Researcher: The site on this target, a bacterial CENP-V/GFA domain-containing protein, features a loop tryptophan flanked by a tyrosine and a proline. We start with a 77-residue minibinder against it.

The target sequence is: MSAAEDQTARRTARCSCGGLTVTARGEPVQVNACSCLACQRMVGSAFSYTAFYSNDAVAIHGDHRSWREPREGGDGRWHERSFCPVCGSTVFVRLEYWPEMTGVSVGGFGDAAFPAPMGFYWTSSRHGWLETSGVEEHQAQ

The starting binder is: QTYRLTIEGKYPETAEVDSVNEYLRAIFQVMIMGKYKGVDRVEVVKYPEDAPNGLARQAFFYDKNDKLLATITLRRE

The two are predicted to dock like this:
Amino acid sequence: MSAAEDQTARRTARCSCGGLTVTARGEPVQVNACSCLACQRMVGSAFSYTAFYSNDAVAIHGDHRSWREPREGGDGRWHERSFCPVCGSTVFVRLEYWPEMTGVSVGGFGDAAFPAPMGFYWTSSRHGWLETSGVEEHQAQ
Amino acid sequence: QTYRLTIEGKYPETAEVDSVNEYLRAIFQVMIMGKYKGVDRVEVVKYPEDAPNGLARQAFFYDKNDKLLATITLRRE
């Protein structure tokens, strides 16, 4: 990490009860929304909204449990969600194909001004009422 | 700091980039955009700042038979 990156913004995402937190330094490398069915099931909603940071830029505090979706359960890759064992909120995720990165659930930041997704993935599974104007769309079914 | 980002494989690419973030995004593009079919595993290497020839980062993409399909390299210029 360069010294310039050490002087940027810090944000903290948390679970509902506050027992699990992730502090992220600087701006995310990438911010994605995804409507694949696995993401919809993971978040219990119409799409996931995830900010990806280098592992060096995040610090995880508090207890968590993890569930690793096996390779055959999705896009042929495992992915792992980590959630508070007390309140159940998923706060961060890890992807097999992106080992240097930690994805932070944007909802955990509690910040309506958080940057919009840079891309919206799996729009073929998107709920029909969702409008994604101004966000690059990627149909990967 | 300026870097040279190089992708070796079936669809070679090179670009001058301004940050490590472009290397991290390139890994995502290889894995998600589907240009390299059959990728089973990725291995990543982070090199020390004094590595020879400016070498900073590499990612190696293998199929299920451990055949190398692509390499992404980031070098300091």

How does the binder sit against that tryptophan?

Modeller: The structures I describe, and every gain, loss or lack of change, are computational estimates rather than measurements. The tryptophan is the target's Trp98, between Tyr97 and Pro99. The binder's first helix lies against it, with Ile27 and Phe28 in contact, while the binder's third and fourth strands supply valines and charged residues nearby. Each candidate is compared with the baseline, the best design up to that point.

Researcher: What does R25H do in the first helix?

Modeller: The modelled interaction gets weaker. The binder's Arg25 rests against the target's Val29 and hydrogen-bonds to its backbone. Histidine is shorter and may not reach, but this candidate has no reliable pose, so its contacts are unknown.

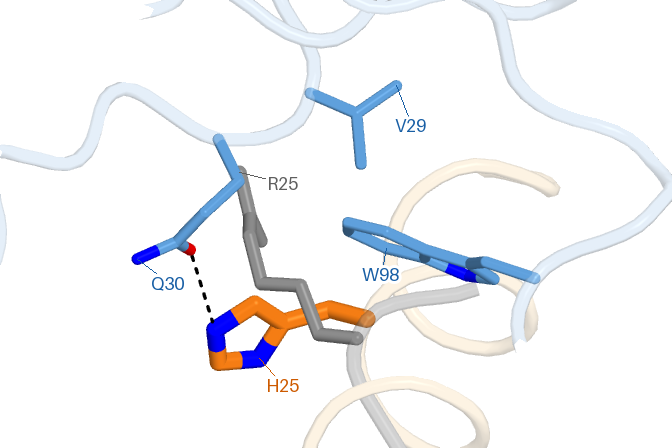
R25H is shown near the target's Val29, Gln30 and Trp98, with the old side chain gray, the new one orange and target residues blue. In every panel, a dashed line is a polar contact in that particular model; the text goes by what most predictions agree on, which may be fewer bonds.

Researcher: And M31L, further along that helix?

Modeller: It is computed to be unfavorable. The binder's Met31 lies against the target's Arg77 and Tyr97. Leucine is similarly hydrophobic, but its branched shape may fit less easily than a flexible methionine. That is a guess, since the candidate's placement is uncertain.

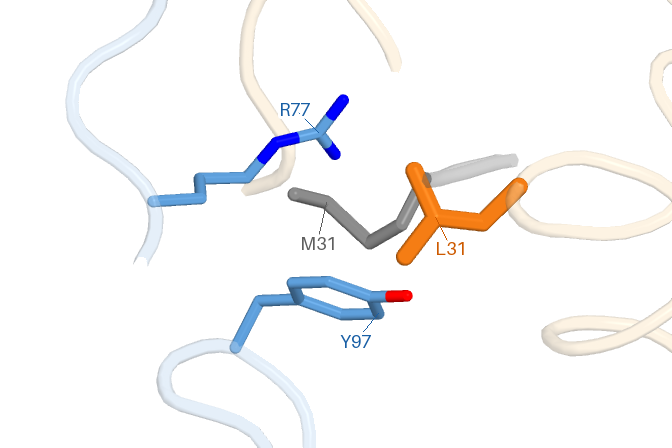
M31L is shown beside the target's Arg77 and Tyr97.

Researcher: How does R57M fare in the fourth strand?

Modeller: That substitution weakens the modelled interaction. The binder's Arg57 forms a salt bridge with the target's Glu100, which uncharged methionine cannot do. The lost charge is a plausible cause, though no dependable pose emerges to confirm it.

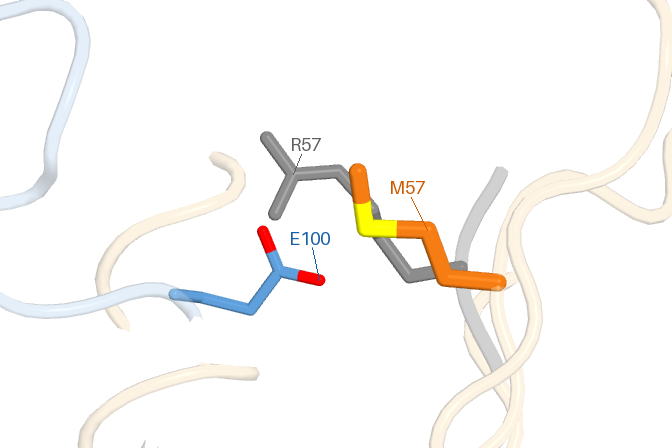
R57M is shown with the target's Glu100.

Researcher: What about V44S in the third strand?

Modeller: The modelled interaction is essentially unchanged. The binder's Val44 touches the target's Pro99 and Glu100, and serine keeps only the Glu100 contact. A small polar residue seems tolerated here, but it offers no gain, so valine stays.

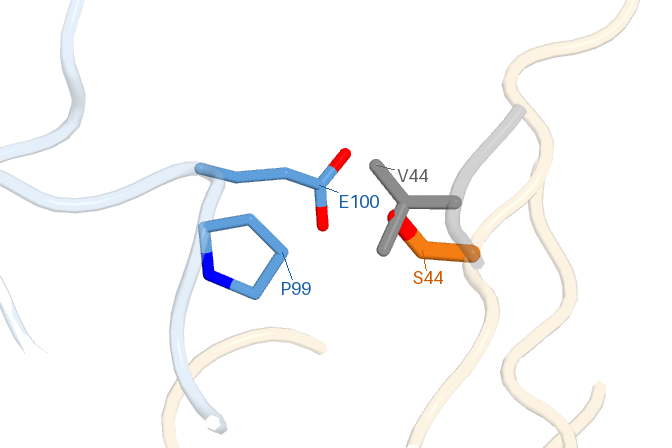
V44S is shown next to the target's Pro99 and Glu100.

Researcher: What happens with I32W in the first helix?

Modeller: It is computed to be neutral. The binder's Ile32 meets the target's Tyr97 and Tyr121, and tryptophan keeps both while extending to Trp122 and Gln141. Meanwhile, the binder's Met31 loses touch with the target's Arg77. The changes may offset each other, and the baseline remains the starting design.

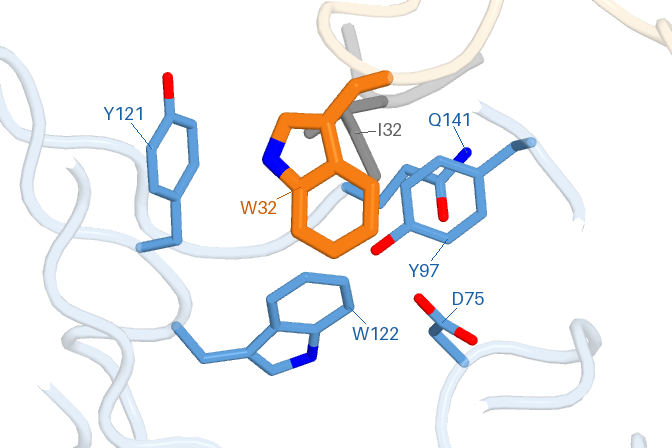
I32W is shown among the target's Asp75, Tyr97, Tyr121, Trp122 and Gln141.

Researcher: And R57Y, in the fourth strand?

Modeller: The modelled interaction gets much weaker. Tyrosine can donate a hydrogen bond, but like methionine it cannot replace the salt bridge to the target's Glu100. Both results suggest that positive charge matters here. With no trustworthy pose, I cannot say why the ring costs more.

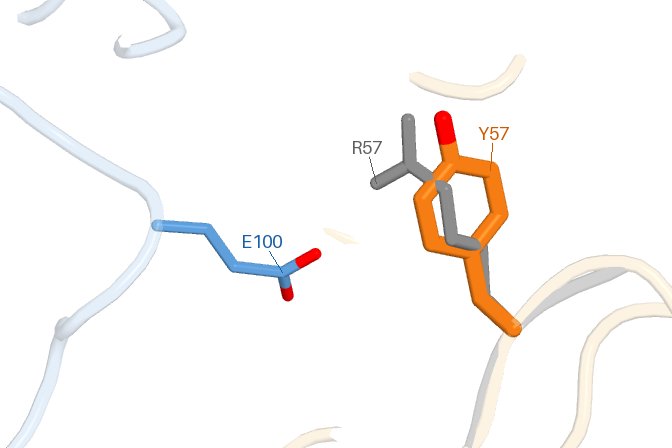
R57Y is shown near the target's Glu100, with the candidate laid onto the baseline's pose.

Researcher: How about M33I, in the first helix?

Modeller: There is little change in the modelled interaction. The binder's Met33 leans on the target's His138, whereas the shorter isoleucine only grazes it. That contact appears to contribute little, and methionine is retained.

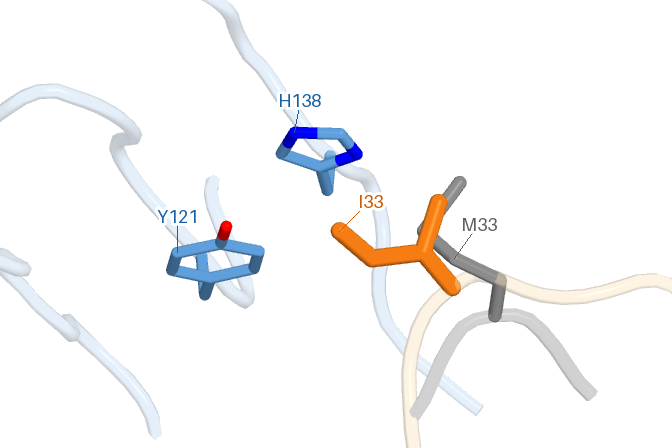
M33I is shown with the target's Tyr121 and His138.

Researcher: What does M31S do in the same helix?

Modeller: It is computed to be strongly favorable. Methionine simply rests against the target's Arg77 and Tyr97. Serine still touches Tyr97, but also hydrogen-bonds to that residue's backbone, while its own backbone bonds to Arg77. A small hydroxyl-bearing side chain probably lets the helix settle against the loop and pair with a backbone group, which neither methionine nor leucine can do through its side chain.

The surroundings adjust too. The binder's Ile32 gains contact with the target's Trp98, and the backbone of the binder's Asp40 bonds to the target's Tyr97. The binder's Leu24 and Arg25 stop packing against the target's Glu100 and Val29, respectively, and the binder's Val39 loses its backbone bond to the target's Arg77. This candidate becomes the baseline.

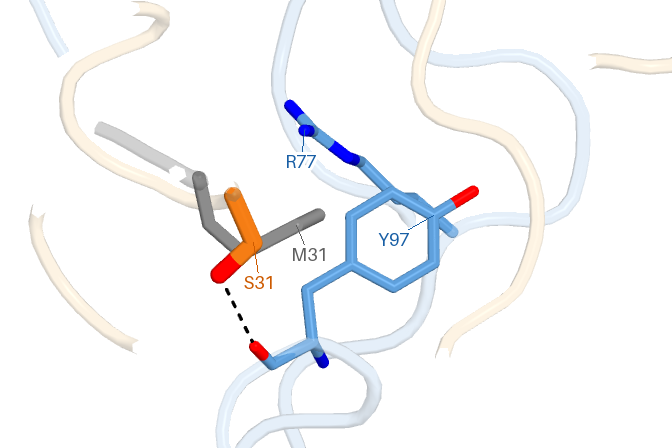
M31S is shown beside the target's Arg77 and Tyr97.

Researcher: With Ser31 in the binder, what does V44H do?

Modeller: The modelled interaction becomes far weaker. Histidine keeps valine's contact with the target's Pro99, drops Glu100 and hydrogen-bonds to the backbone of Tyr97. However, the binder's Ser31 loses its own bond to that backbone, Val42 leaves the target's Pro99, and the binder's Lys46 loses its salt bridge with the target's Asp56. New contacts from the binder's Arg25 and Phe28 to the target's Val29 and Asn32 apparently do not compensate. I infer that the larger side chain unsettles the fit.

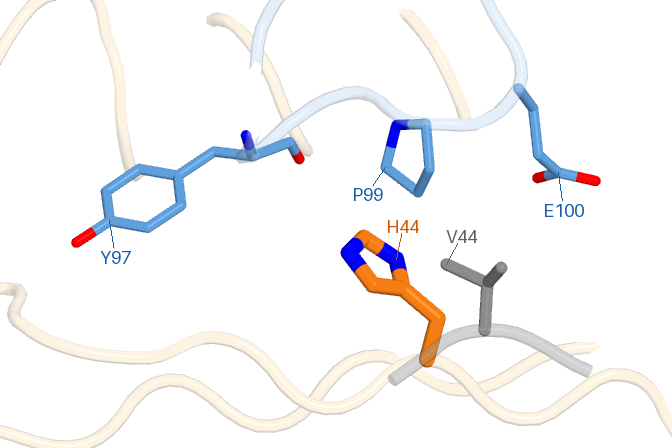
V44H is shown against the target's Tyr97, Pro99 and Glu100.

Researcher: And V39I, in the loop before the third strand?

Modeller: The computed effect is about neutral. In this baseline, the binder's Val39 only skims the target's Arg77 and Tyr97. Isoleucine's extra carbon makes fuller contact with Tyr97, but with no evident benefit, so the substitution is not kept.

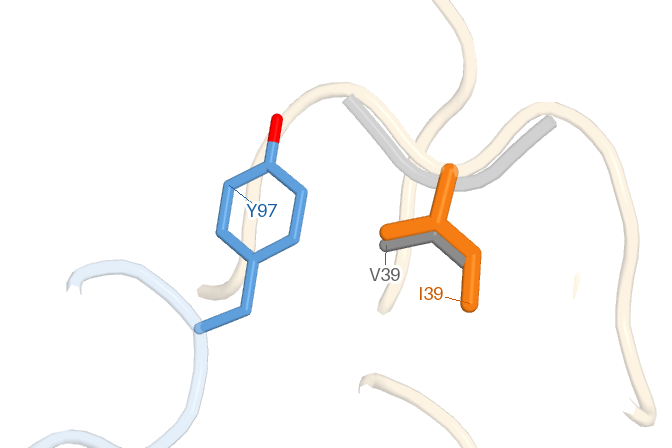
V39I is shown next to the target's Tyr97.

Researcher: What is the result of F28W in the first helix?

Modeller: It comes out as unfavorable in the computation. The binder's Phe28 sits among the target's Gln30, Trp98 and Tyr121. Tryptophan retains all of these and adds a hydrogen bond to Tyr121, so the contacts do not explain the decline. The larger ring may fit less comfortably, and phenylalanine stays.

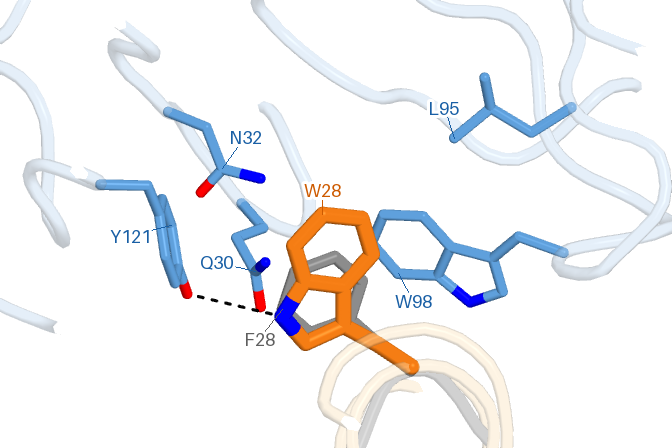
F28W is shown among the target's Gln30, Asn32, Leu95, Trp98 and Tyr121.

Researcher: How does V44F fare in the third strand?

Modeller: It makes the modelled interaction much weaker. Phenylalanine touches the target's Tyr97 and Pro99, where valine touches Pro99 and Glu100. The binder's Ile32 and Val42 lose the target's Tyr97 and Pro99, respectively. The binder's Leu24 trades the target's Val29 for Glu100, and the binder's Arg25 regains its packing against that valine. Since serine is tolerated while both rings displace neighbouring contacts, size looks more important here than polarity.

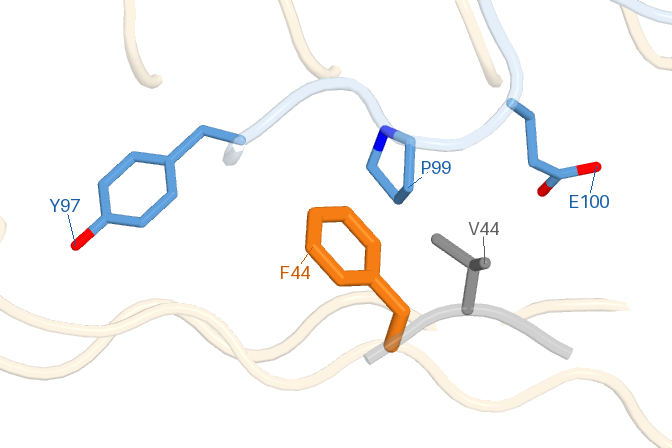
V44F is shown against the target's Tyr97, Pro99 and Glu100.

Researcher: What about I27V in the first helix?

Modeller: The modelled interaction gets stronger. Valine keeps isoleucine's contact with the target's Trp98, and the gains appear nearby. The binder's Tyr23 now lies against the target's Glu100 and hydrogen-bonds to it, and the binder's Leu24 touches that glutamate again. Removing a carbon may let this part of the helix sit closer. Val27 joins Ser31 in the baseline.

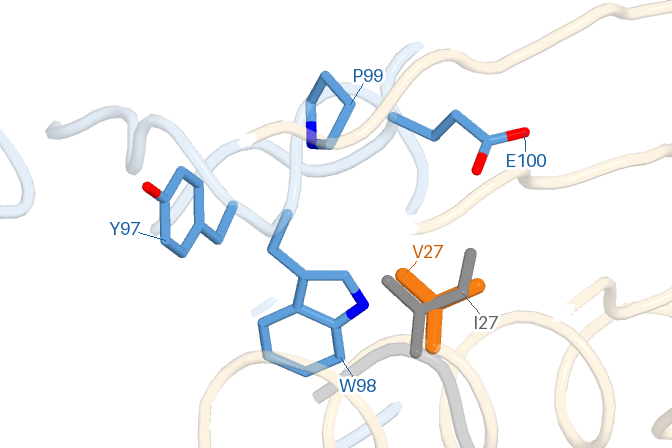
I27V is shown with the target's Tyr97, Trp98, Pro99 and Glu100.

Researcher: And L24F, a turn earlier in the helix?

Modeller: That is computed to be favorable. The binder's Leu24 contacts the target's Val29, Glu100 and Met101, and its backbone hydrogen-bonds to Trp98. Phenylalanine preserves all of this and also reaches the target's Ser54. The ring seems to fill available space in a partly hydrophobic patch, and it is carried forward with Val27 and Ser31.

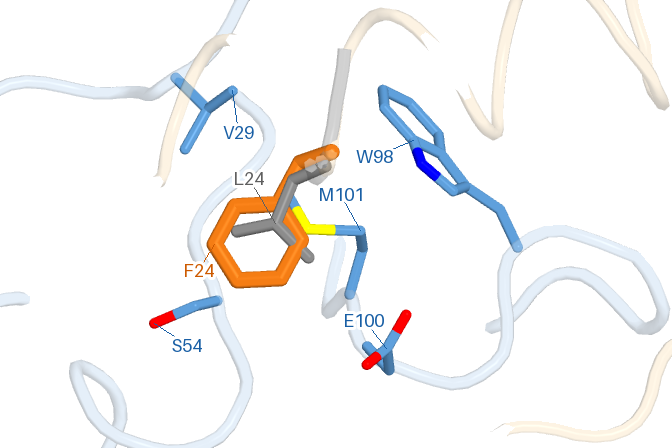
L24F is shown among the target's Val29, Ser54, Trp98, Glu100 and Met101.

Researcher: What does Y23K do next door?

Modeller: The modelled interaction weakens sharply. The binder's Tyr23 offers the target's Glu100 both a ring to rest against and a hydrogen bond. Lysine could in principle pair with the glutamate, but a flexible charged chain may be a poor replacement for that ring. This remains tentative because the candidate cannot be placed with confidence.

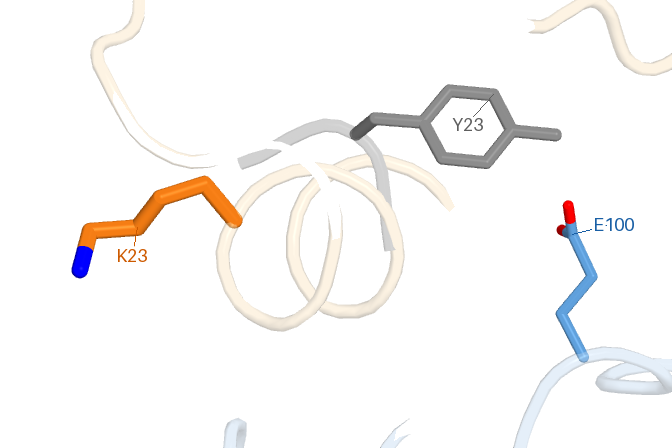
Y23K is shown near the target's Glu100, with the candidate laid onto the baseline's pose.

Researcher: How about S31F, in the same helix?

Modeller: It is computed to be highly unfavorable. Phenylalanine lies against the target's Arg77 and Tyr97, much as methionine does, and gives up serine's hydrogen bond to the Tyr97 backbone. The binder's Phe28, Ile32 and Met33 also lose the target's Gln30, Trp98 and Tyr121, respectively. The ring probably props the helix away, consistent with serine outperforming the larger hydrophobic residues here.

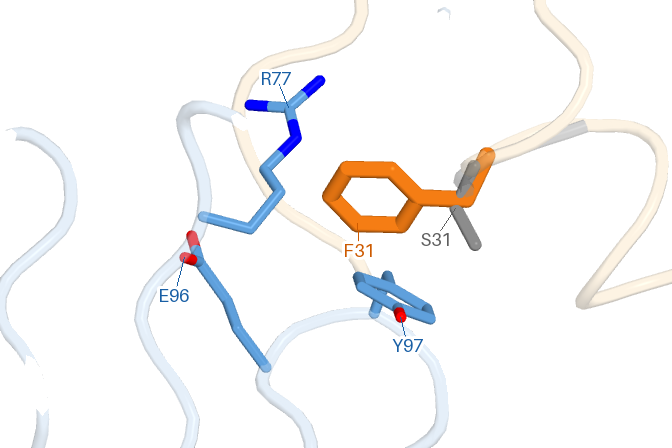
S31F is shown beside the target's Arg77, Glu96 and Tyr97.

Researcher: And V44R in the third strand?

Modeller: The modelled interaction ends up far weaker. The binder's Val44 sits against the target's Pro99 and Glu100, so arginine might seem a natural partner for the acid. No reliable pose emerges, but the result fits the idea that this position has little room, as with histidine and phenylalanine.

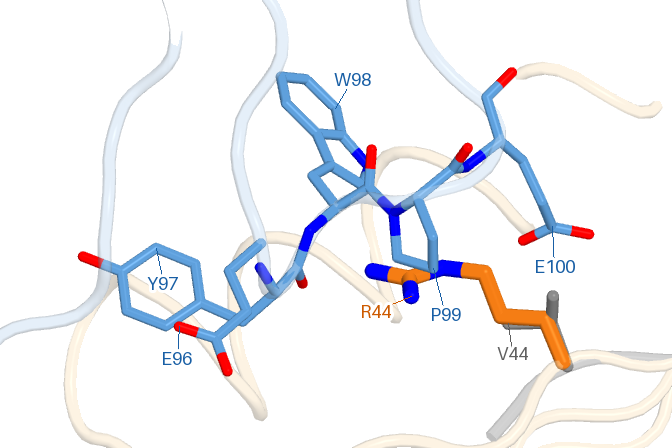
V44R is shown near the target's loop from Glu96 to Glu100, with the candidate laid onto the baseline's pose.

Researcher: Which design comes out best overall?

Modeller: The one combining M31S, I27V and L24F. Its modelled interaction is much stronger than the starting design's, and its interface is predicted with confidence, although real binding is unknown.

Its sequence is: QTYRLTIEGKYPETAEVDSVNEYFRAVFQVSIMGKYKGVDRVEVVKYPEDAPNGLARQAFFYDKNDKLLATITLRRE

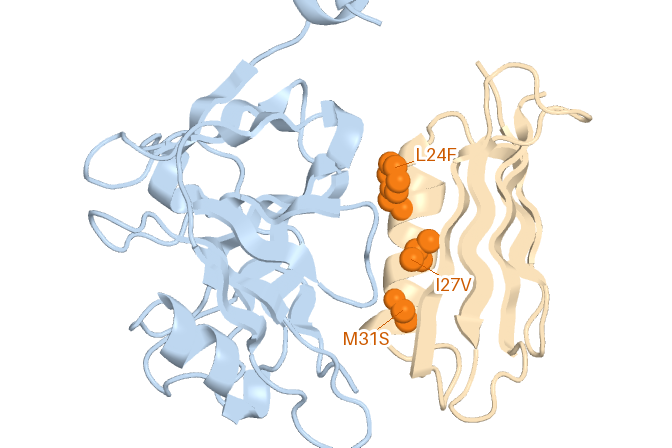
The final complex is shown with the target pale blue, the binder pale orange and the side chains that differ from the start as orange spheres.

Researcher: So what does this target want from a binder?

Modeller: The predictions favor a close fit around the target's loop from Tyr97 to Glu100. On the binder's helix, that means a small hydrogen-bonding serine at 31 for the Tyr97 backbone and a compact valine at 27 against Trp98. Phenylalanine suits position 24, by the target's Val29 and Met101, and position 28, by its Trp98 and Tyr121. Tyrosine at 23 engages the target's Glu100, and arginine at 25 reaches its Val29 backbone.

On the binder's strands, the predictions favor a small residue at 44, beside the target's Pro99, and arginine at 57, which finally bridges to both Asp56 and Glu100. The binder's Asp40 and Lys46 also pair with the target's Arg71 and Asp56, though no candidate varies them. Binder positions 32, 33 and 39 tolerate the substitutions tried.

The computed results argue against bulk at binder positions 31 and 44, tryptophan at 28, histidine at 25, lysine at 23 and uncharged residues at 57. An added contact or a complementary charge seems of little use unless the side chain also fits the space.